# Nanobody design against a MoaD/ThiS family protein

The target is a MoaD/ThiS family protein from Alphaproteobacteria, one of a group of small sulfur carriers with a ubiquitin-like fold.

Target sequence: MVKVVVWGSLQALTEGKAEVEVEANTLRELLQELGELYPGLEPQLKRGISVAIDGRIYNDSWFKSVAPNSEVVLLPRLSGG

Starting nanobody (VHH): DVQLVESGGGLVQAGGSLRLSCAASGFTSRILIEYWGRQAPGKGREWVSGIIIEEGFTYYASSVKGRFTISRDNAKNTLYLQMNNLKPEDTALYYCATMVSLSDDVEDSVTYWGQGTQVTVSS

Backbone model:
Amino acid sequence: MVKVVVWGSLQALTEGKAEVEVEANTLRELLQELGELYPGLEPQLKRGISVAIDGRIYNDSWFKSVAPNSEVVLLPRLSGG
Amino acid sequence: DVQLVESGGGLVQAGGSLRLSCAASGFTSRILIEYWGRQAPGKGREWVSGIIIEEGFTYYASSVKGRFTISRDNAKNTLYLQMNNLKPEDTALYYCATMVSLSDDVEDSVTYWGQGTQVTVSS
């Protein structure tokens, strides 16, 4: 199980929860599982989202591995410039 | 070059308040997120509160919602954490962190951490 911290602006899409748990081994699996658990999140996932994993931002690295003890943060899509 | 210096920790009785400060210097890259984390003895690190700089969106851990407030003084380049109604379980080393983008690609990012300030809440 991977604990996902949900940024406040997205919590309305996860039933008000600040933390959720999903089973996933990659970033793609994590986002798919989140969309299945919280269908209201799917439009935001399609528009783009940022994920912080252990202090680093990932936007499009779908194959990035996640570990059961990784700290994963679901964020609105961040822009570099 | 880059420094994050926390202050404002100390010993306080349960129900009390503290305000933590994190003074930042040496940053030339775009700041994406500033946040406070904490680490209690024998436990892992946890996110306490954070702010996305460009949009102002905030995060609060469920355990601190309604008691802690994150804020920023842009003129002083200082991040604050106002902690009210403190509980013994809030006892931890509190550290600030700043996540920056090194280029136009936000995945080209790095996080800097301060050394932390101790908060001890007695019952």

The site has a largely hydrophobic patch, formed by target residues V5, W7, V73, L75, P76 and L78, with polar Q11 and E19 at its rim. It also takes in the segment from G55 to S61, which offers backbone groups for hydrogen bonding, and the C-terminal tail from S79 to G81.

In the starting design, the nanobody's CDR2 and framework residue W47 lie around target W7, CDR3 follows the G55 to S61 segment, and CDR1 reaches toward the tail. Residues are numbered sequentially along each chain, with no antibody scheme. All structures and effects here are computational predictions, and none has been confirmed by experiment. Each variant is built on and compared with the best design so far, called the reference, and mutations are always in the nanobody.

## The hydrophobic patch and the CDR3 edge

The CDR2 mutation I52->L outperforms the starting design in silico. Leucine meets the same target residues as isoleucine, W7, P76 and L78, so the gain may come from shape: branching farther from the backbone could fit the patch more comfortably. Elsewhere, nanobody R30 loses its hydrogen bond to the backbone of target G80, and nanobody V106 loses contact with target I57 and S79. This variant becomes the reference.

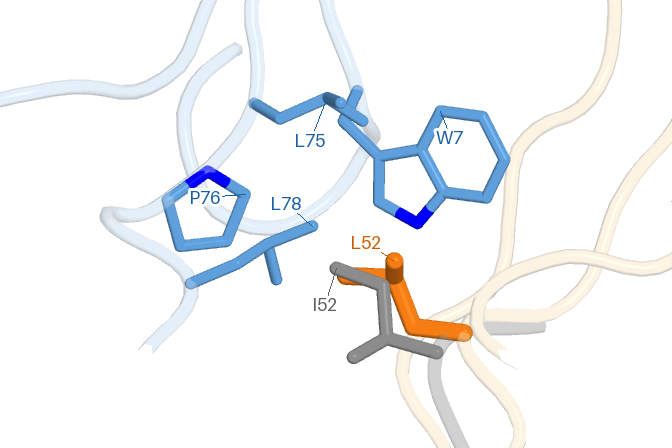
I52->L is shown with the old side chain in gray, the new one in orange, and target W7, L75, P76 and L78 in blue. In every panel, a dashed line is a polar contact in that particular model; only those that persist from model to model count as bonds in the text.

In CDR3, T111->S is expected to reduce affinity. Serine rests against target G55 and hydrogen bonds to its backbone just as threonine does, and nanobody M99 even gains a contact with target A52. The contacts do not explain the loss, although threonine's extra methyl group may help hold the loop in an extended shape.

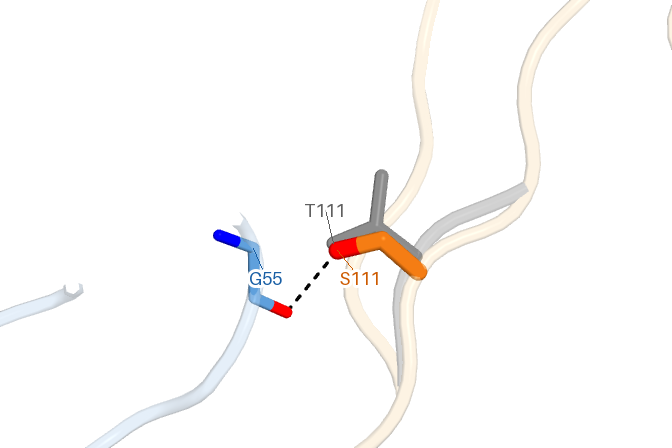
T111->S is shown beside target G55.

Combining R30->W in CDR1 with V106->H and S109->Y in CDR3 gives a large predicted loss. In the reference, R30 and S109 hydrogen bond to the target backbone at S79 and I57 respectively, while V106 lies against target L78. The variant cannot be placed reliably on the target. The new rings may crowd the interface, but their separate effects are unknown.

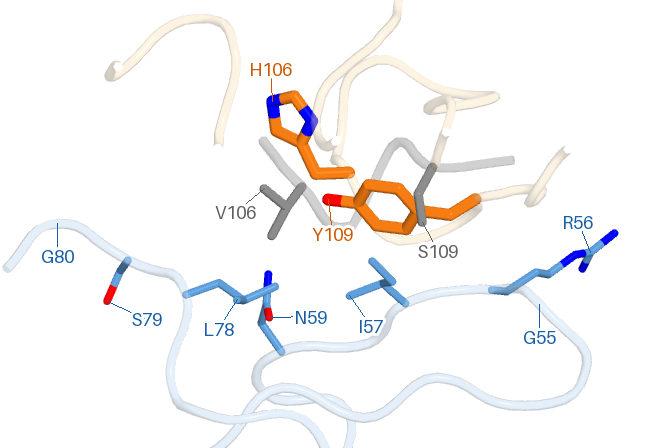
S109->Y and V106->H are shown with target G55 to I57, N59 and L78 to G80.

Removing a CDR2 side chain with L52->G is expected to hurt. Where leucine covers target W7, P76 and L78, glycine only grazes W7. Nanobody F57 picks up contacts with target W7, L75 and L78, as if filling the vacancy, but gives up its backbone hydrogen bond to W7 and its contact with target S9. The patch appears to need hydrophobic bulk at position 52 itself.

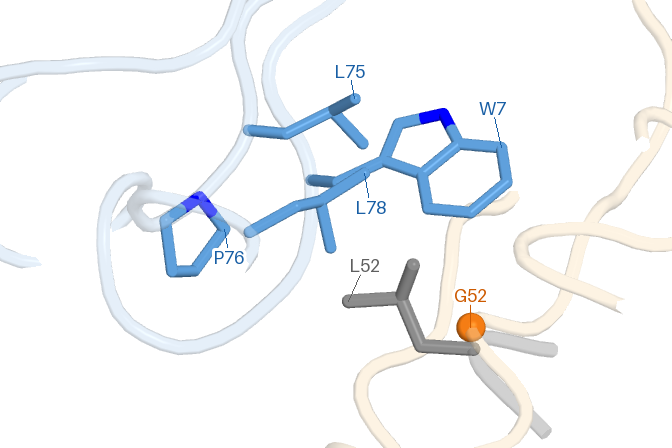
L52->G is shown against target W7, L75, P76 and L78.

A variant with I33->L in CDR1 and S103->T and T111->S in CDR3 underperforms in silico. I33 sits against target W7 and L75, whereas leucine here finds no lasting contact. Position 103 has no stable partner before or after, S111 keeps the interactions with target G55, and nanobody F57 loses touch with target S9. The missing hydrophobic contact could matter, but T111->S is a predicted loss by itself, so the result cannot be pinned on I33->L.

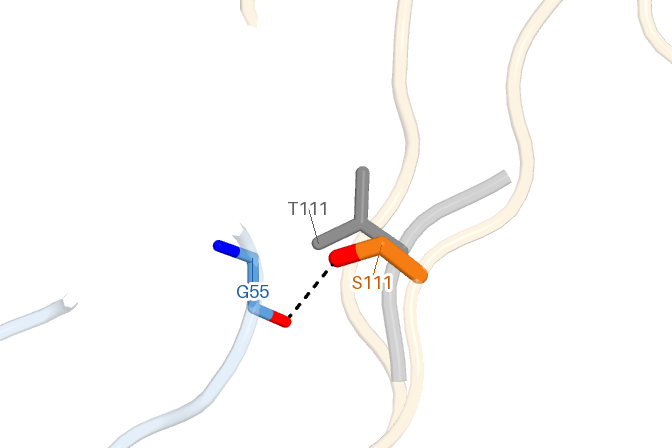
The T111->S mutation of this variant is shown next to target G55.

## The tail and the surroundings of target W7

With L32->W in CDR1 and L52->I and T58->V in CDR2, the nanobody is expected to be a much weaker binder. In the reference, L32 only brushes target I57, L52 covers the hydrophobic patch, and T58 pairs with target G8 through a main-chain hydrogen bond. No dependable complex emerges for the variant. Returning to isoleucine undoes the earlier gain, and a bulky tryptophan or the loss of threonine's hydroxyl may add to the cost.

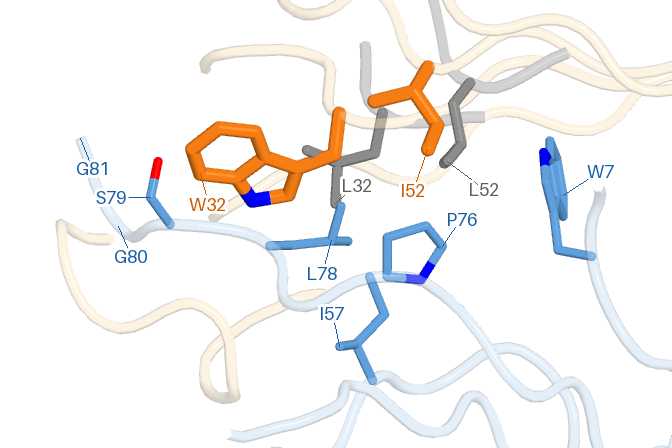
L52->I and L32->W are shown with target W7, I57, P76 and L78 to G81.

Lengthening a CDR3 side chain with V106->L is a predicted loss. Valine touches target L78, and leucine extends that contact to S79 and G80, while neighboring E107 stops resting against target N59. Reaching along a probably flexible tail may be worth less than keeping the rest of CDR3 seated, so a wider footprint need not mean a better design.

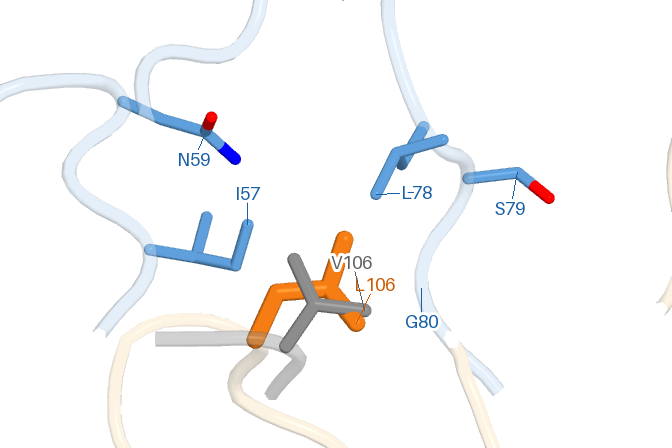
V106->L is shown near target I57, N59, L78, S79 and G80.

Together, F57->S in CDR2 and S109->D and T111->S in CDR3 are expected to reduce affinity sharply. In the reference, F57 touches target S9 and hydrogen bonds through its backbone to target W7, while S109 and T111 bond to the target backbone at I57 and G55. The variant's binding mode is too uncertain to read. T111->S is unfavorable alone, and this variant cannot show what the lost ring or the new charge adds.

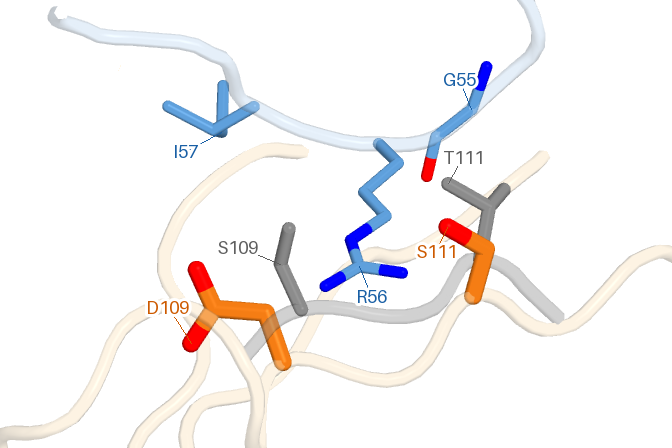
S109->D and T111->S are laid onto the earlier design's pose, beside target G55, R56 and I57.

Together, S29->G and E34->M in CDR1 and F57->S in CDR2 are expected to enhance affinity. Serine 57 gives up the contact with target S9, but keeps the backbone hydrogen bond to target W7 and adds one from its side chain, which phenylalanine has no hydroxyl to make. Nanobody M99 also gains contact with target A52. Positions 29 and 34 have no lasting target contact before or after, though they could influence loop shape. The new bond is a plausible contributor, but no mutation is isolated, and all three pass into the new reference.

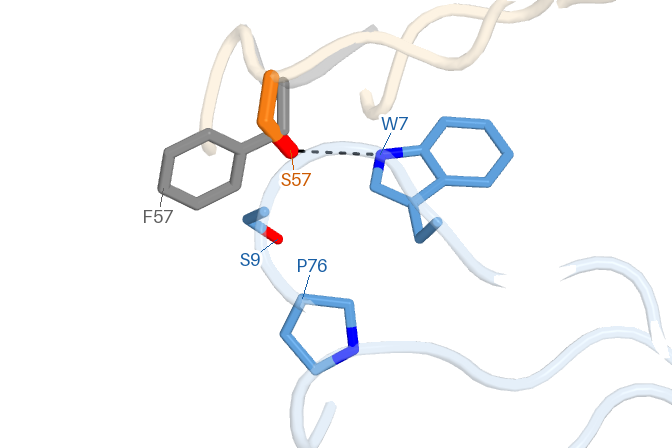
F57->S is shown with target W7, S9 and P76.

## Polar contacts and the CDR2 face

The CDR3 variant with D104->L, E107->S and S109->W underperforms by a wide margin in silico. In the reference, D104 skims target G80 and G81, and S109 bonds to the backbone of target I57. E107 lies against target Y58 and N59, hydrogen bonds to the backbone of N59 and D60, and bonds to R56 through its own backbone. The variant has no trustworthy placement. Serine may be too short to replace glutamate, and tryptophan too large for a position so close to the target backbone.

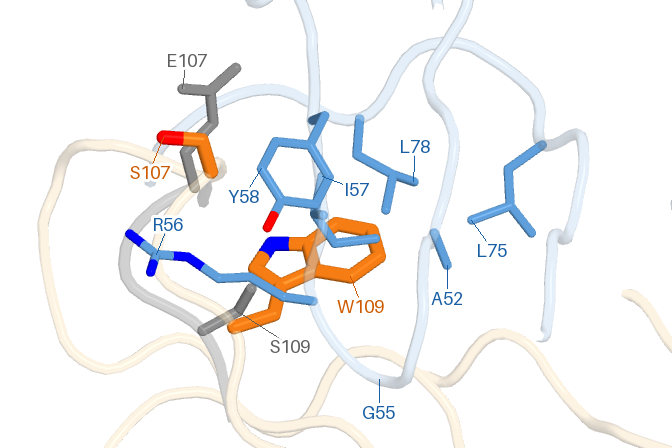
E107->S and S109->W are laid onto the earlier design's pose, with target A52, G55 to Y58, L75 and L78.

R30->Y, Y59->K and S109->D, one in each CDR, are expected to hurt severely. In the reference, Y59 spreads over target V5, V6, W7 and A18 and hydrogen bonds to E19, while R30 and S109 hold the target backbone at S79 and I57. The prediction settles on no clear complex. Lysine could in principle pair with target E19 but lacks tyrosine's flat ring. S109->D also appears in an earlier large loss, so the cause is ambiguous.

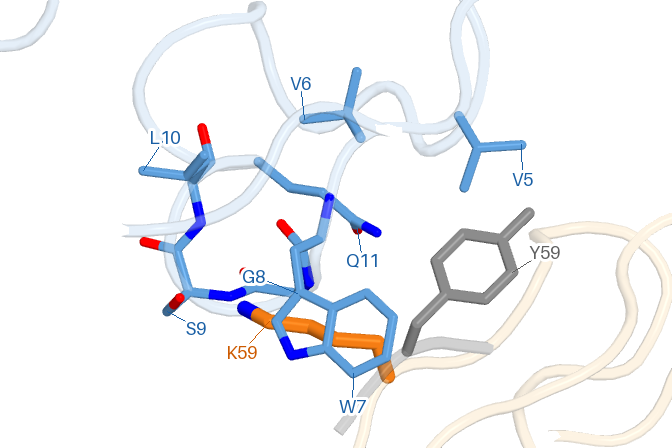
Y59->K is laid onto the earlier design's pose, alongside target V5 to Q11.

On its own, L52->Y in CDR2 is a large predicted loss. Tyrosine retains leucine's contacts with target W7, P76 and L78 and adds a hydrogen bond to the backbone of target R77. However, nanobody S57 loses its backbone hydrogen bond to target W7. The larger ring may push CDR2 out of alignment, at a cost the new bond does not repay.

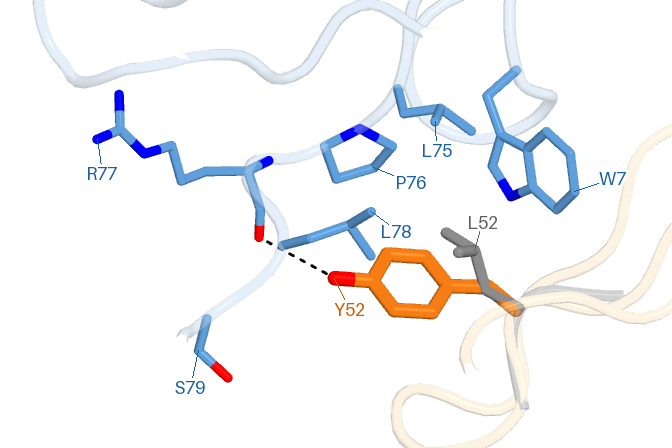
L52->Y is shown against target W7 and L75 to S79.

A nanobody carrying L52->D in CDR2 with S109->T and V110->P in CDR3 is expected to be a far weaker binder. The mutations replace the leucine on the hydrophobic patch, the serine bonded to target I57 and a valine in glancing contact with target G55. The new contacts cannot be predicted with confidence. A carboxylate is a poor match for a nonpolar surface, and added branching or a proline could distort CDR3, so any of them may contribute.

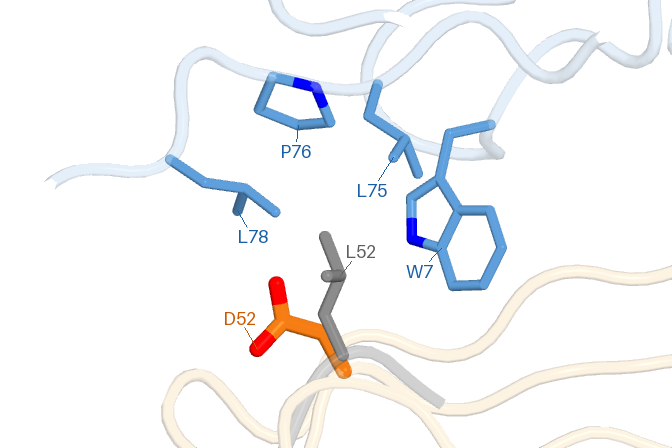
L52->D is laid onto the earlier design's pose, facing target W7, L75, P76 and L78.

## Positions beside target G55, I57 and W7

In CDR3, V110->E leaves predicted affinity essentially unchanged, and the reference keeps valine. Both side chains make only marginal contact with target G55. That a charge can replace a hydrophobic group suggests this position is largely outside the interface.

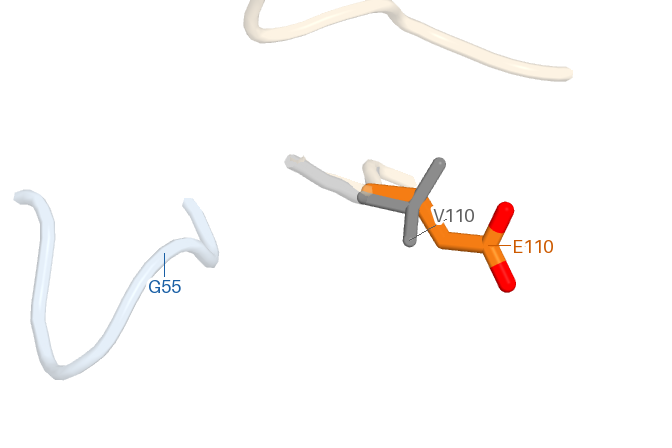
V110->E is shown near target G55.

One residue earlier in CDR3, S109->D alone is expected to reduce affinity greatly. Serine hydrogen bonds to the backbone of target I57, whereas the aspartate variant has no reliable docking position. A likely reason is that this spot suits a small, neutral hydroxyl: aspartate is larger, costly to strip of water and normally unable to donate a side-chain hydrogen bond. This mutation could be enough to account for the large losses in both earlier combinations that contain it.

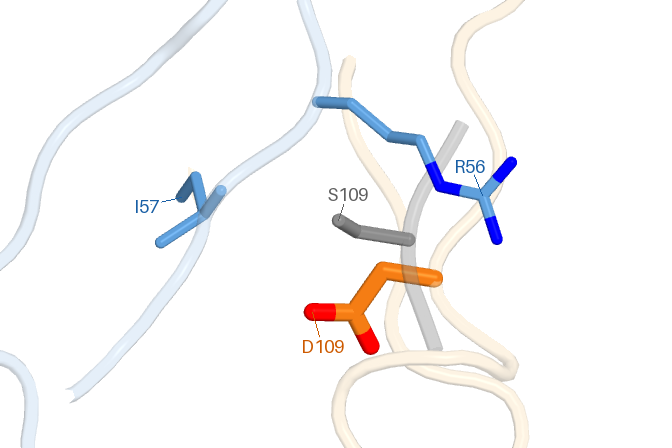
S109->D is shown beside target R56 and I57.

The CDR2 mutation I51->L performs on a par with the reference in silico and is not carried forward. Either residue only brushes target W7, which may be why a swap that matters at position 52 makes little difference here. Nanobody V106 loses its contact with target L78 at no evident cost.

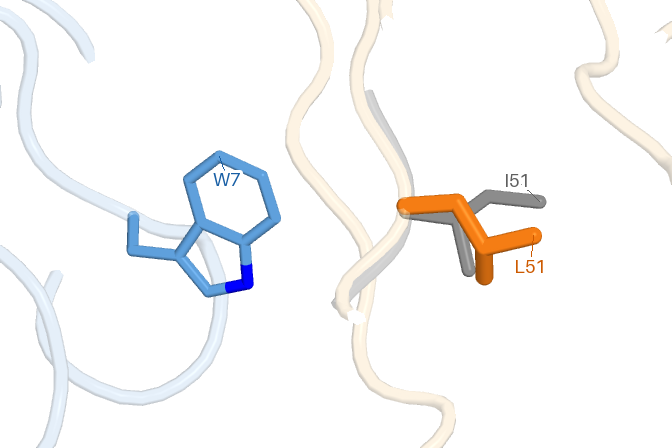
I51->L is shown near target W7.

## The interface as a whole

The best design carries S29->G, E34->M, I52->L and F57->S. It far outperforms the starting nanobody in silico, and its interface is predicted with moderate confidence.

Final sequence: DVQLVESGGGLVQAGGSLRLSCAASGFTGRILIMYWGRQAPGKGREWVSGILIEEGSTYYASSVKGRFTISRDNAKNTLYLQMNNLKPEDTALYYCATMVSLSDDVEDSVTYWGQGTQVTVSS

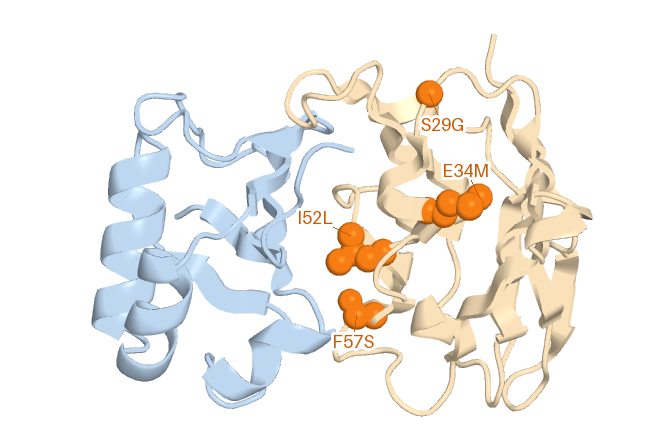
The whole final complex is shown with the target in pale blue, the nanobody in pale orange, and the side chains that differ from the start as orange spheres.

On the hydrophobic patch, the predictions favor a medium-sized aliphatic residue at nanobody position 52, where leucine does better than isoleucine, glycine or tyrosine. Nanobody I33, W47 and Y59 extend the nonpolar cover, while Y59 and S62 hydrogen bond to target E19 and K65 to target Q11, though none of these is tested alone. Serine at position 57 bonds to target W7 and is favored in the company of G29 and M34.

Along the target's G55 to S61 segment, the predictions favor small hydroxyl side chains that bond to the backbone: serine at nanobody position 109 and threonine at 111. Nanobody M99 and E107 also line this segment in the model, valine is preferred to leucine at 106, and the peripheral positions 51 and 110 tolerate the substitutions tried.

The changes the predictions most clearly disfavor are aspartate at 109 and tyrosine at 52. Every other replacement of S109 also comes with a large predicted loss, although only in combinations. Extra reach is best avoided where it disturbs the existing fit of CDR2 against target W7 or of CDR3 along the target backbone.